Side-chain replacements in a nanobody against RsfS

The surface that this nanobody covered on ribosomal silencing factor RsfS, from Pseudomonadota, combined aromatic residues on a helix, tryptophan and aliphatic residues on strands, and loops bearing polar and acidic groups.

Target sequence: MQAENLVKIVQDVLEERKGQRITTLDVQGKTSFTDYMVLVTGTSDRHLKSLCDYVSEKVKESGFKPLGREGDLGSDWILLDLGDVIVHAMTAQAREFYQLEKLWSVDRPKEIEQATA

Starting nanobody: QVQLQESGGGLVQAGGSLRLSCTTSGFTFPIIAISWFRQAPGEEREFVGAINWLGNTTYYADSVKGRFTISRDNAKNTFYLQMNSLKTEDTAVYYCAADVLRFSRRYFPEREDYWGQGTQVTVSS

Structure prediction before any mutation:
Amino acid sequence: MQAENLVKIVQDVLEERKGQRITTLDVQGKTSFTDYMVLVTGTSDRHLKSLCDYVSEKVKESGFKPLGREGDLGSDWILLDLGDVIVHAMTAQAREFYQLEKLWSVDRPKEIEQATA
Amino acid sequence: QVQLQESGGGLVQAGGSLRLSCTTSGFTFPIIAISWFRQAPGEEREFVGAINWLGNTTYYADSVKGRFTISRDNAKNTFYLQMNSLKTEDTAVYYCAADVLRFSRRYFPEREDYWGQGTQVTVSS
């Protein structure tokens, strides 16, 4: 499956299931482990889990098996690994605190760039 | 290899101040947050506060808000917990923890917490 098609499937499911602030980061050329990151905000730990569950089921219906997941009920941040796409489902508080969008931007602190190299 | 080292603990009178340090070394993946926890004898470990990797956002437990401040020194990979207006109930072992975001072709993506050994803070009446 092409990475861009996988991104569209993920975006559509997250929107349908009321995910908030859906943001897609093109990280091609910035990392070697994935092409895209899709960030979404959920309203509760149950909503985060539900978002990831629906994405997992939809990509399975399209013939793709998710590679792994970090986080469950009680988590403020769930990661779903789809290979070419990684989904970050977070509560609003976690998203505002971690500011993950900046980790993969040109304004990254030098220590972070050295640690990821 | 990966290490977190707390320092700066000690004995202080109520109403006094103390600054703890957390020095990080050996990390090969980005630290996305540093958190402070404390544990009094016979009690469970309690969250104190956290700072993000940029050093621009902090979050505190209600019991310490307005008295404690977390900051970062980029030049030394050191994080500080400034404790003011100390009370006897602040007596505890204080721990720093690093939240690390790790990605690998061989493993699923994961968050990992690394912990320091702790430093004792004793507030006398």

All structures and binding outcomes here were predicted by computer, and none was measured. Residues are numbered sequentially along each chain, without an antibody numbering scheme. Each candidate was built on the template, meaning the best design up to that point.

1. The replacement E110S changed a CDR3 glutamate that only grazed target E70. Scoring placed the candidate above the template in predicted binding, and S110 was carried forward. The serine also just brushed E70, so the benefit may have come from removing a negative charge near an acidic target residue.

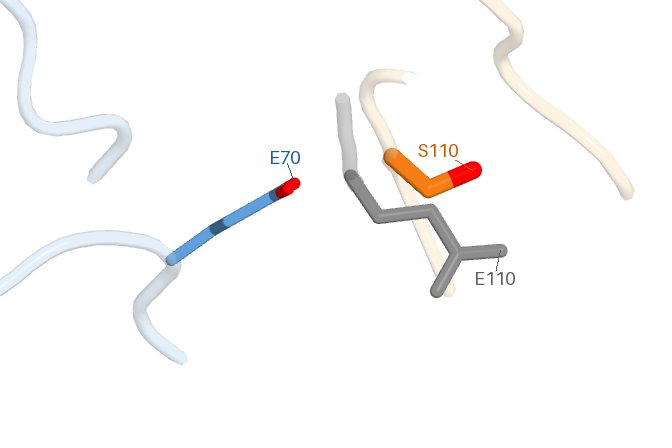
E110S beside target E70, with the old side chain gray, the new one orange and target residues blue. Dashes in these pictures mark polar contacts in a single prediction; the text follows the consensus of the predictions, so the two can differ.

2. R102Q replaced a CDR3 arginine that had no lasting contact with the target. The short version: likely no change in predicted binding, so the template stayed. Glutamine found no partner either, suggesting that this charge mattered little. Binder W53 lost its contact with target R108 at no evident cost.

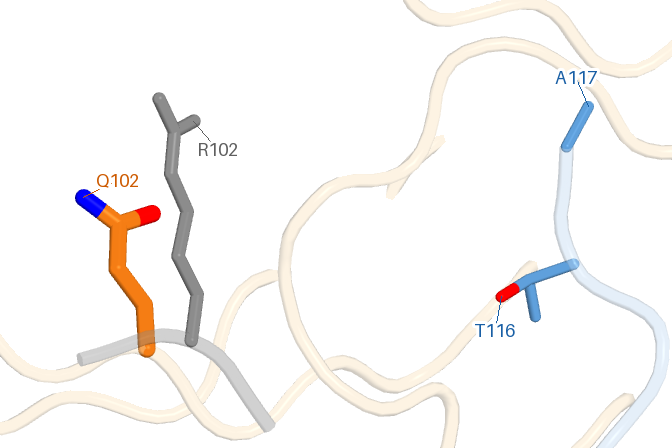
R102Q with target T116 and A117.

3. N52I altered a CDR2 asparagine that lay against target F97 and hydrogen-bonded to its backbone. Introduced into the binder, it gave a predicted affinity that was severely compromised, and N52 stayed. No reliable bound arrangement emerged. Isoleucine is similar in size, but its branched hydrocarbon side chain cannot form that hydrogen bond, a probable cause of the loss.

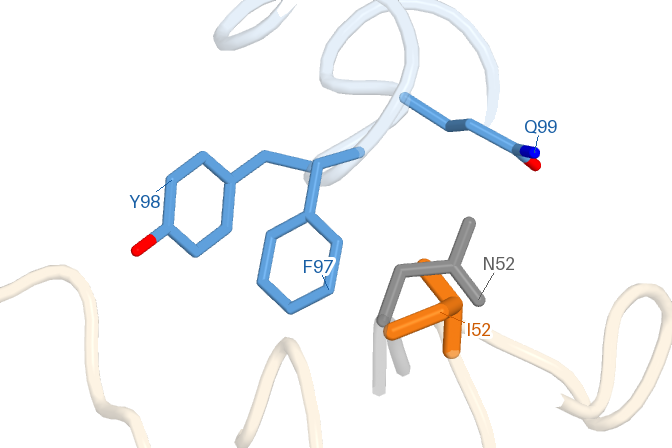
N52I with target F97, Y98 and Q99.

4. I32M in CDR1 came together with R111W in CDR3. Binder I32 had rested on target W77 and Y98, while R111 had touched target W77 and L79 and hydrogen-bonded to Y98 and, through backbone, to E70. The binder bearing both was predicted to stick less well than the template and was dropped. M32 kept only Y98, and W111 met W77 and Y98 without the hydrogen bonds. Binder L101 and F103 also lost target W104 and I86, respectively. The missing polar bonds may have mattered, but neither replacement was tested alone.

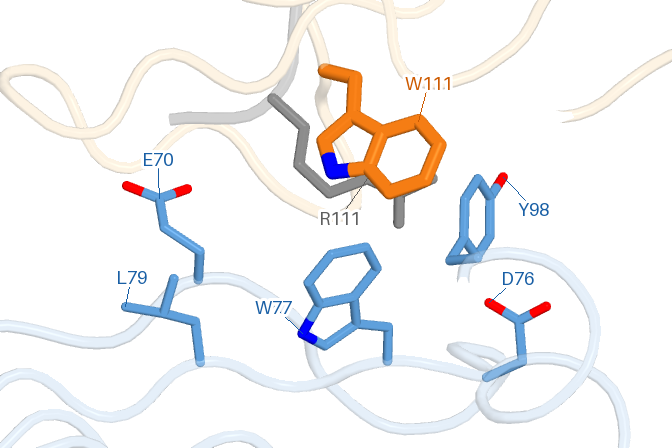
R111W with target E70, D76, W77, L79 and Y98.

5. T57V in CDR2 was paired with F103L in CDR3. The threonine had touched target F97 and hydrogen-bonded to Q99, and the phenylalanine had sat among target F33, M37, I86 and W104. Computed binding put the pair above the template, and both were kept. V57 retained F97 without the hydrogen bond, while binder L103 held all its predecessor's partners except M37. Aliphatic side chains plausibly suited these greasy patches, though the credit could not be divided.

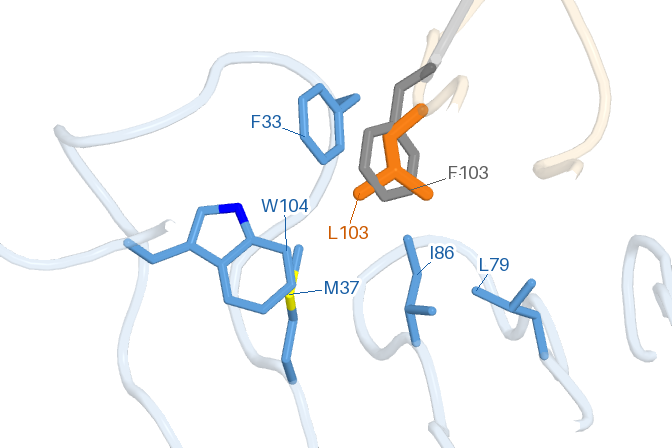
F103L with target F33, M37, L79, I86 and W104.

6. Y107S removed a CDR3 ring that did not consistently reach the target. In short, binding was expected to stay the same, and the template was retained. Serine was equally unengaged, so the ring seemed dispensable, although binder P30 lost contact with target I112.

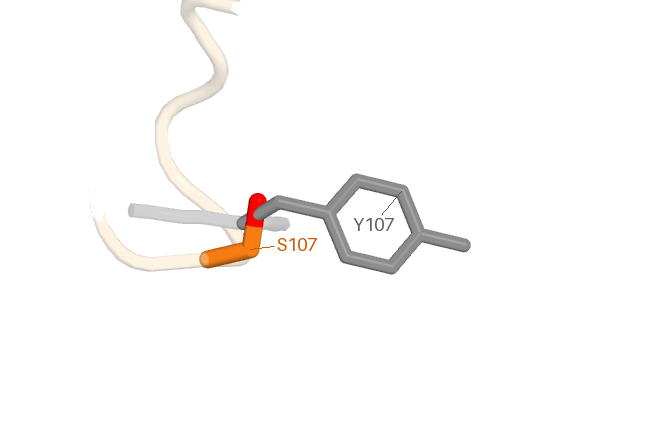
Y107S, with no target residue near enough to draw.

7. P30Q exchanged a CDR1 proline that leaned on target I112 and T116. Once it was introduced, modelled affinity was conserved, and P30 remained. Glutamine touched target L103 instead. Binder A33, F108 and P109 gained target Y98, L79 and W77, respectively, while binder R105 let go of target S32 and F33. These gains and losses may have cancelled out.

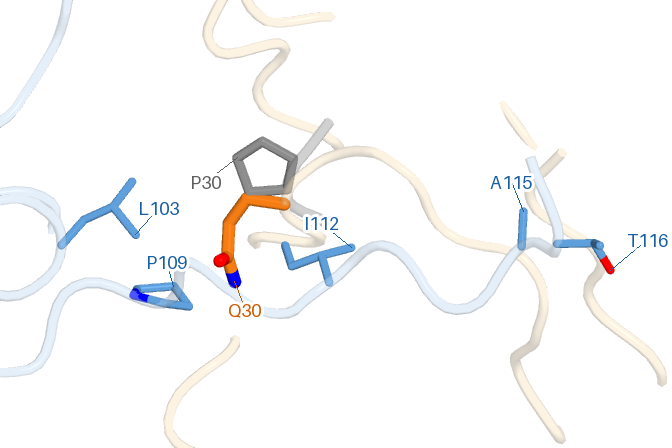
P30Q with target L103, P109, I112, A115 and T116.

8. I31A trimmed a CDR1 isoleucine with no stable target contact. The binder bearing it was predicted to stick far less well than the template and was set aside. The nanobody shifted, and A31 made a backbone hydrogen bond to target R108. Despite other new contacts, binder W53 lost its hydrogen bond to the target Y98 backbone and its packing against K102. The isoleucine may have supported the binding loops from within.

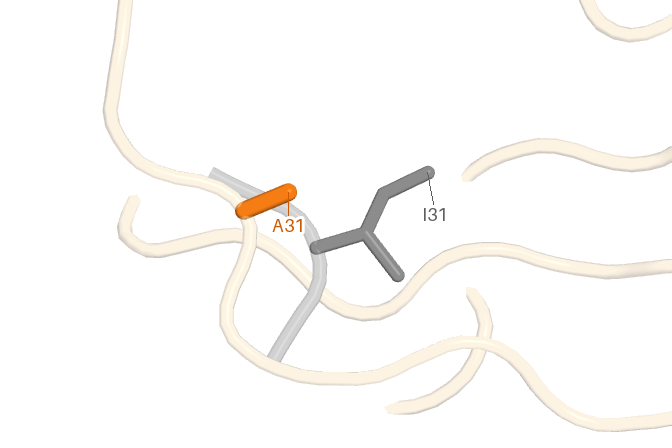
I31A, with no target residue close enough to show.

9. N52F put an aromatic ring in place of the CDR2 asparagine that bonded to the backbone of target F97. Scoring placed its predicted binding far below that of the template, which was kept. The complex could not be modelled with confidence. Like isoleucine, phenylalanine lacks the amide, which again suggested a need for that hydrogen bond.

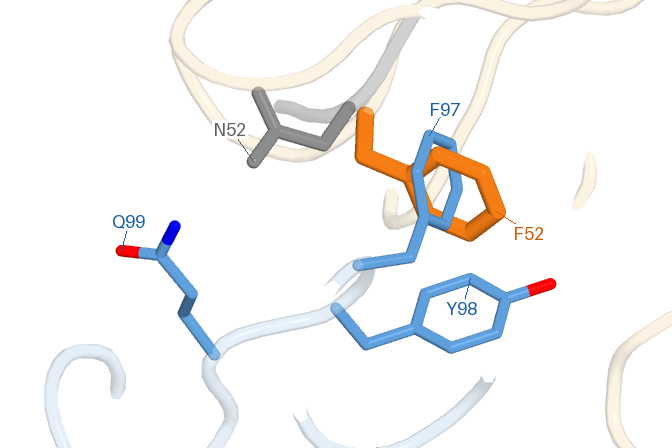
N52F laid onto the earlier design's pose, with target F97, Y98 and Q99.

10. N56Y enlarged a CDR2 residue that skimmed target Q99 and K102. The short version of the prediction: likely worse binding, so N56 stayed. Tyrosine formed a hydrogen bond to K102, while binder P30 lost target I112. A bond to a flexible lysine competes with water and may have repaid little.

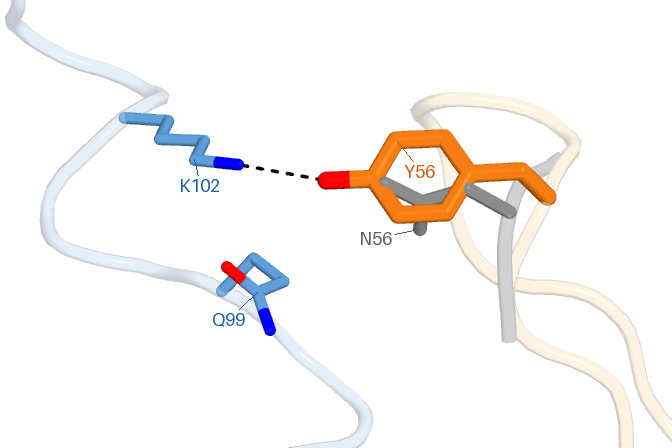
N56Y with target Q99 and K102.

11. L54I moved the branch point of a CDR2 side chain lying against target Q99 and K102. It gave a computed affinity that was conserved, and the template stood. Isoleucine kept the same partners, although binder R105 stopped packing against target S32. The flexible side chains of Q99 and K102 presumably accommodated either isomer.

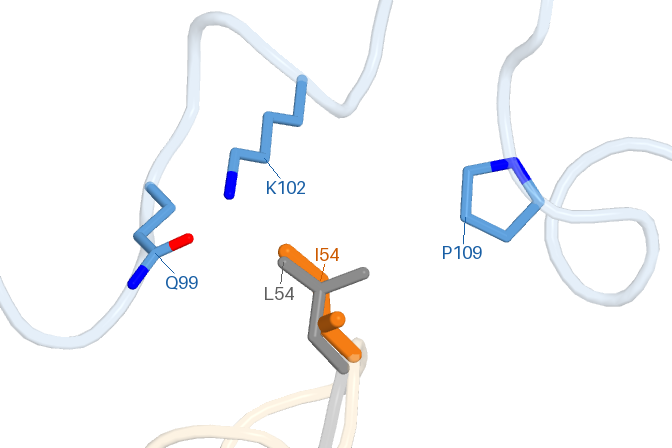
L54I with target Q99, K102 and P109.

12. S104W replaced a CDR3 serine in glancing contact with target F33. The resulting binder was expected to stick less well than the template and was not kept. Tryptophan engaged F33 no more closely despite its size, and the contacts did not explain the decline.

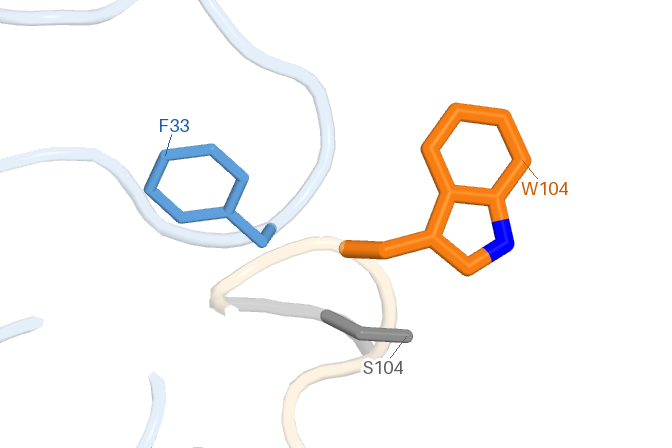
S104W with target F33.

13. D99E lengthened a CDR3 aspartate that hydrogen-bonded to target Y98. Predicted binding placed this candidate above the template, and E99 was adopted. Glutamate kept the bond and also packed against Y98. Its extra methylene probably allowed a closer fit while preserving the carboxylate.

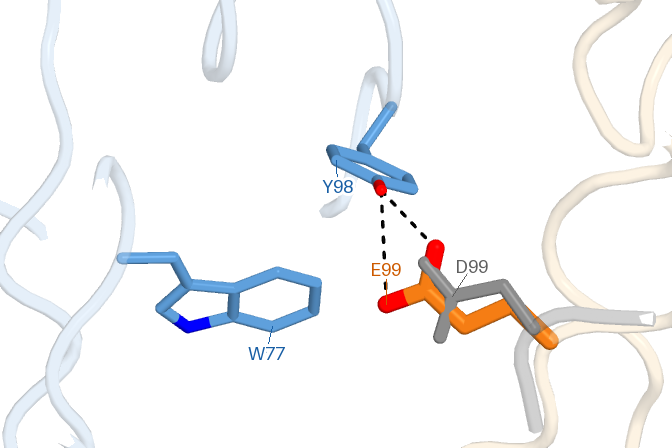
D99E with target W77 and Y98.

14. A33I added bulk to a CDR1 alanine that sat against target F97. In brief, much worse binding was predicted, and A33 remained. Isoleucine reached both F97 and Y98, but binder E99 no longer packed against Y98, and binder P30 lost target I112. The larger side chain probably crowded a space suited to a methyl group.

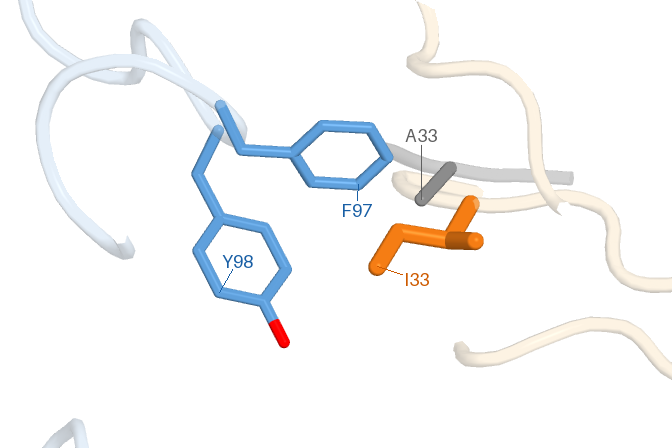
A33I with target F97 and Y98.

15. R106G removed a CDR3 side chain that had no regular partner on the target. Introduced into the binder, it left predicted affinity unchanged and was not carried forward. Glycine made no lasting contact either, suggesting that the arginine contributed little.

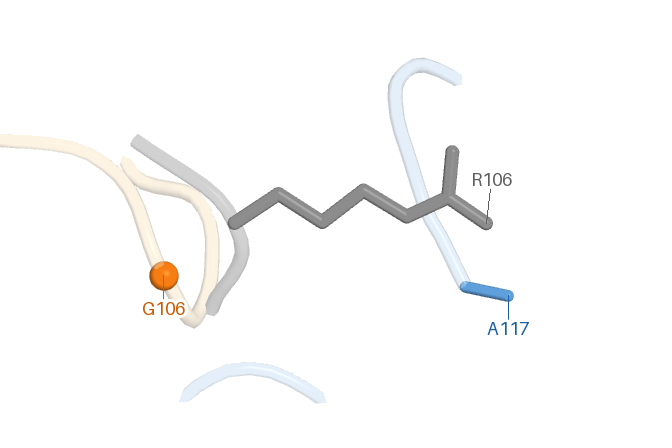
R106G with target A117.

16. F108P replaced a CDR3 phenylalanine that rested on target L67. The binder bearing it was predicted to stick better than the template and took its place. Proline had no persistent target contact, but neighbouring binder P109 gained packing against target E70. Because proline restricts the backbone, it may have held the loop in a favorable shape.

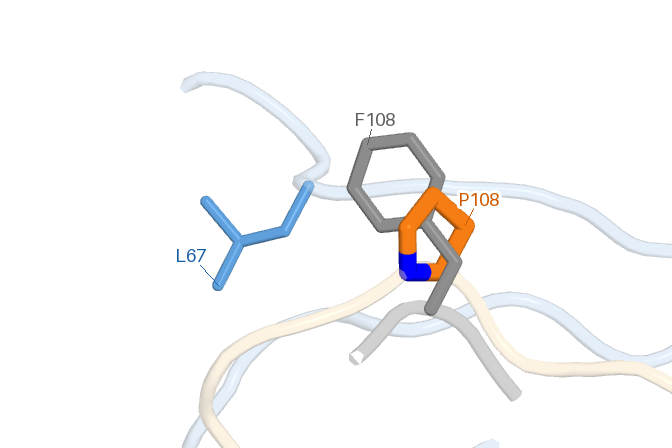
F108P with target L67.

The best design overall carried T57V, D99E, F103L, F108P and E110S, and its predicted binding was far better than that of the start.

Final nanobody: QVQLQESGGGLVQAGGSLRLSCTTSGFTFPIIAISWFRQAPGEEREFVGAINWLGNVTYYADSVKGRFTISRDNAKNTFYLQMNSLKTEDTAVYYCAAEVLRLSRRYPPSREDYWGQGTQVTVSS

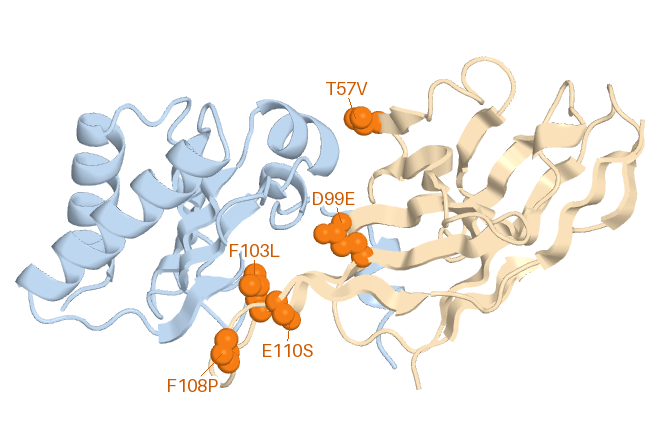
The final complex, with the target pale blue, the binder pale orange and side chains that differ from the start as orange spheres.

The predictions favored a close fit around target F97 and Y98. On the binder, that meant a small A33, a hydrogen-bonding amide at N52 and the longer carboxylate of E99, with W53 bonding to the Y98 backbone. Binder I32, L101 and R111 covered target W77, and the arginine also paired with target D76. Aliphatic binder residues V57 and L103, favored as a pair, met target F97 and the F33 and I86 patch, respectively. In CDR3, the models preferred proline at 108 and neutral serine at 110, and were indifferent to the replacements tried at 102, 106 and 107. They disfavored hydrophobic residues at binder position 52, added bulk at 33, 56 or 104, the combination of I32M and R111W, and trimming I31, even though that residue made no lasting contact with the target.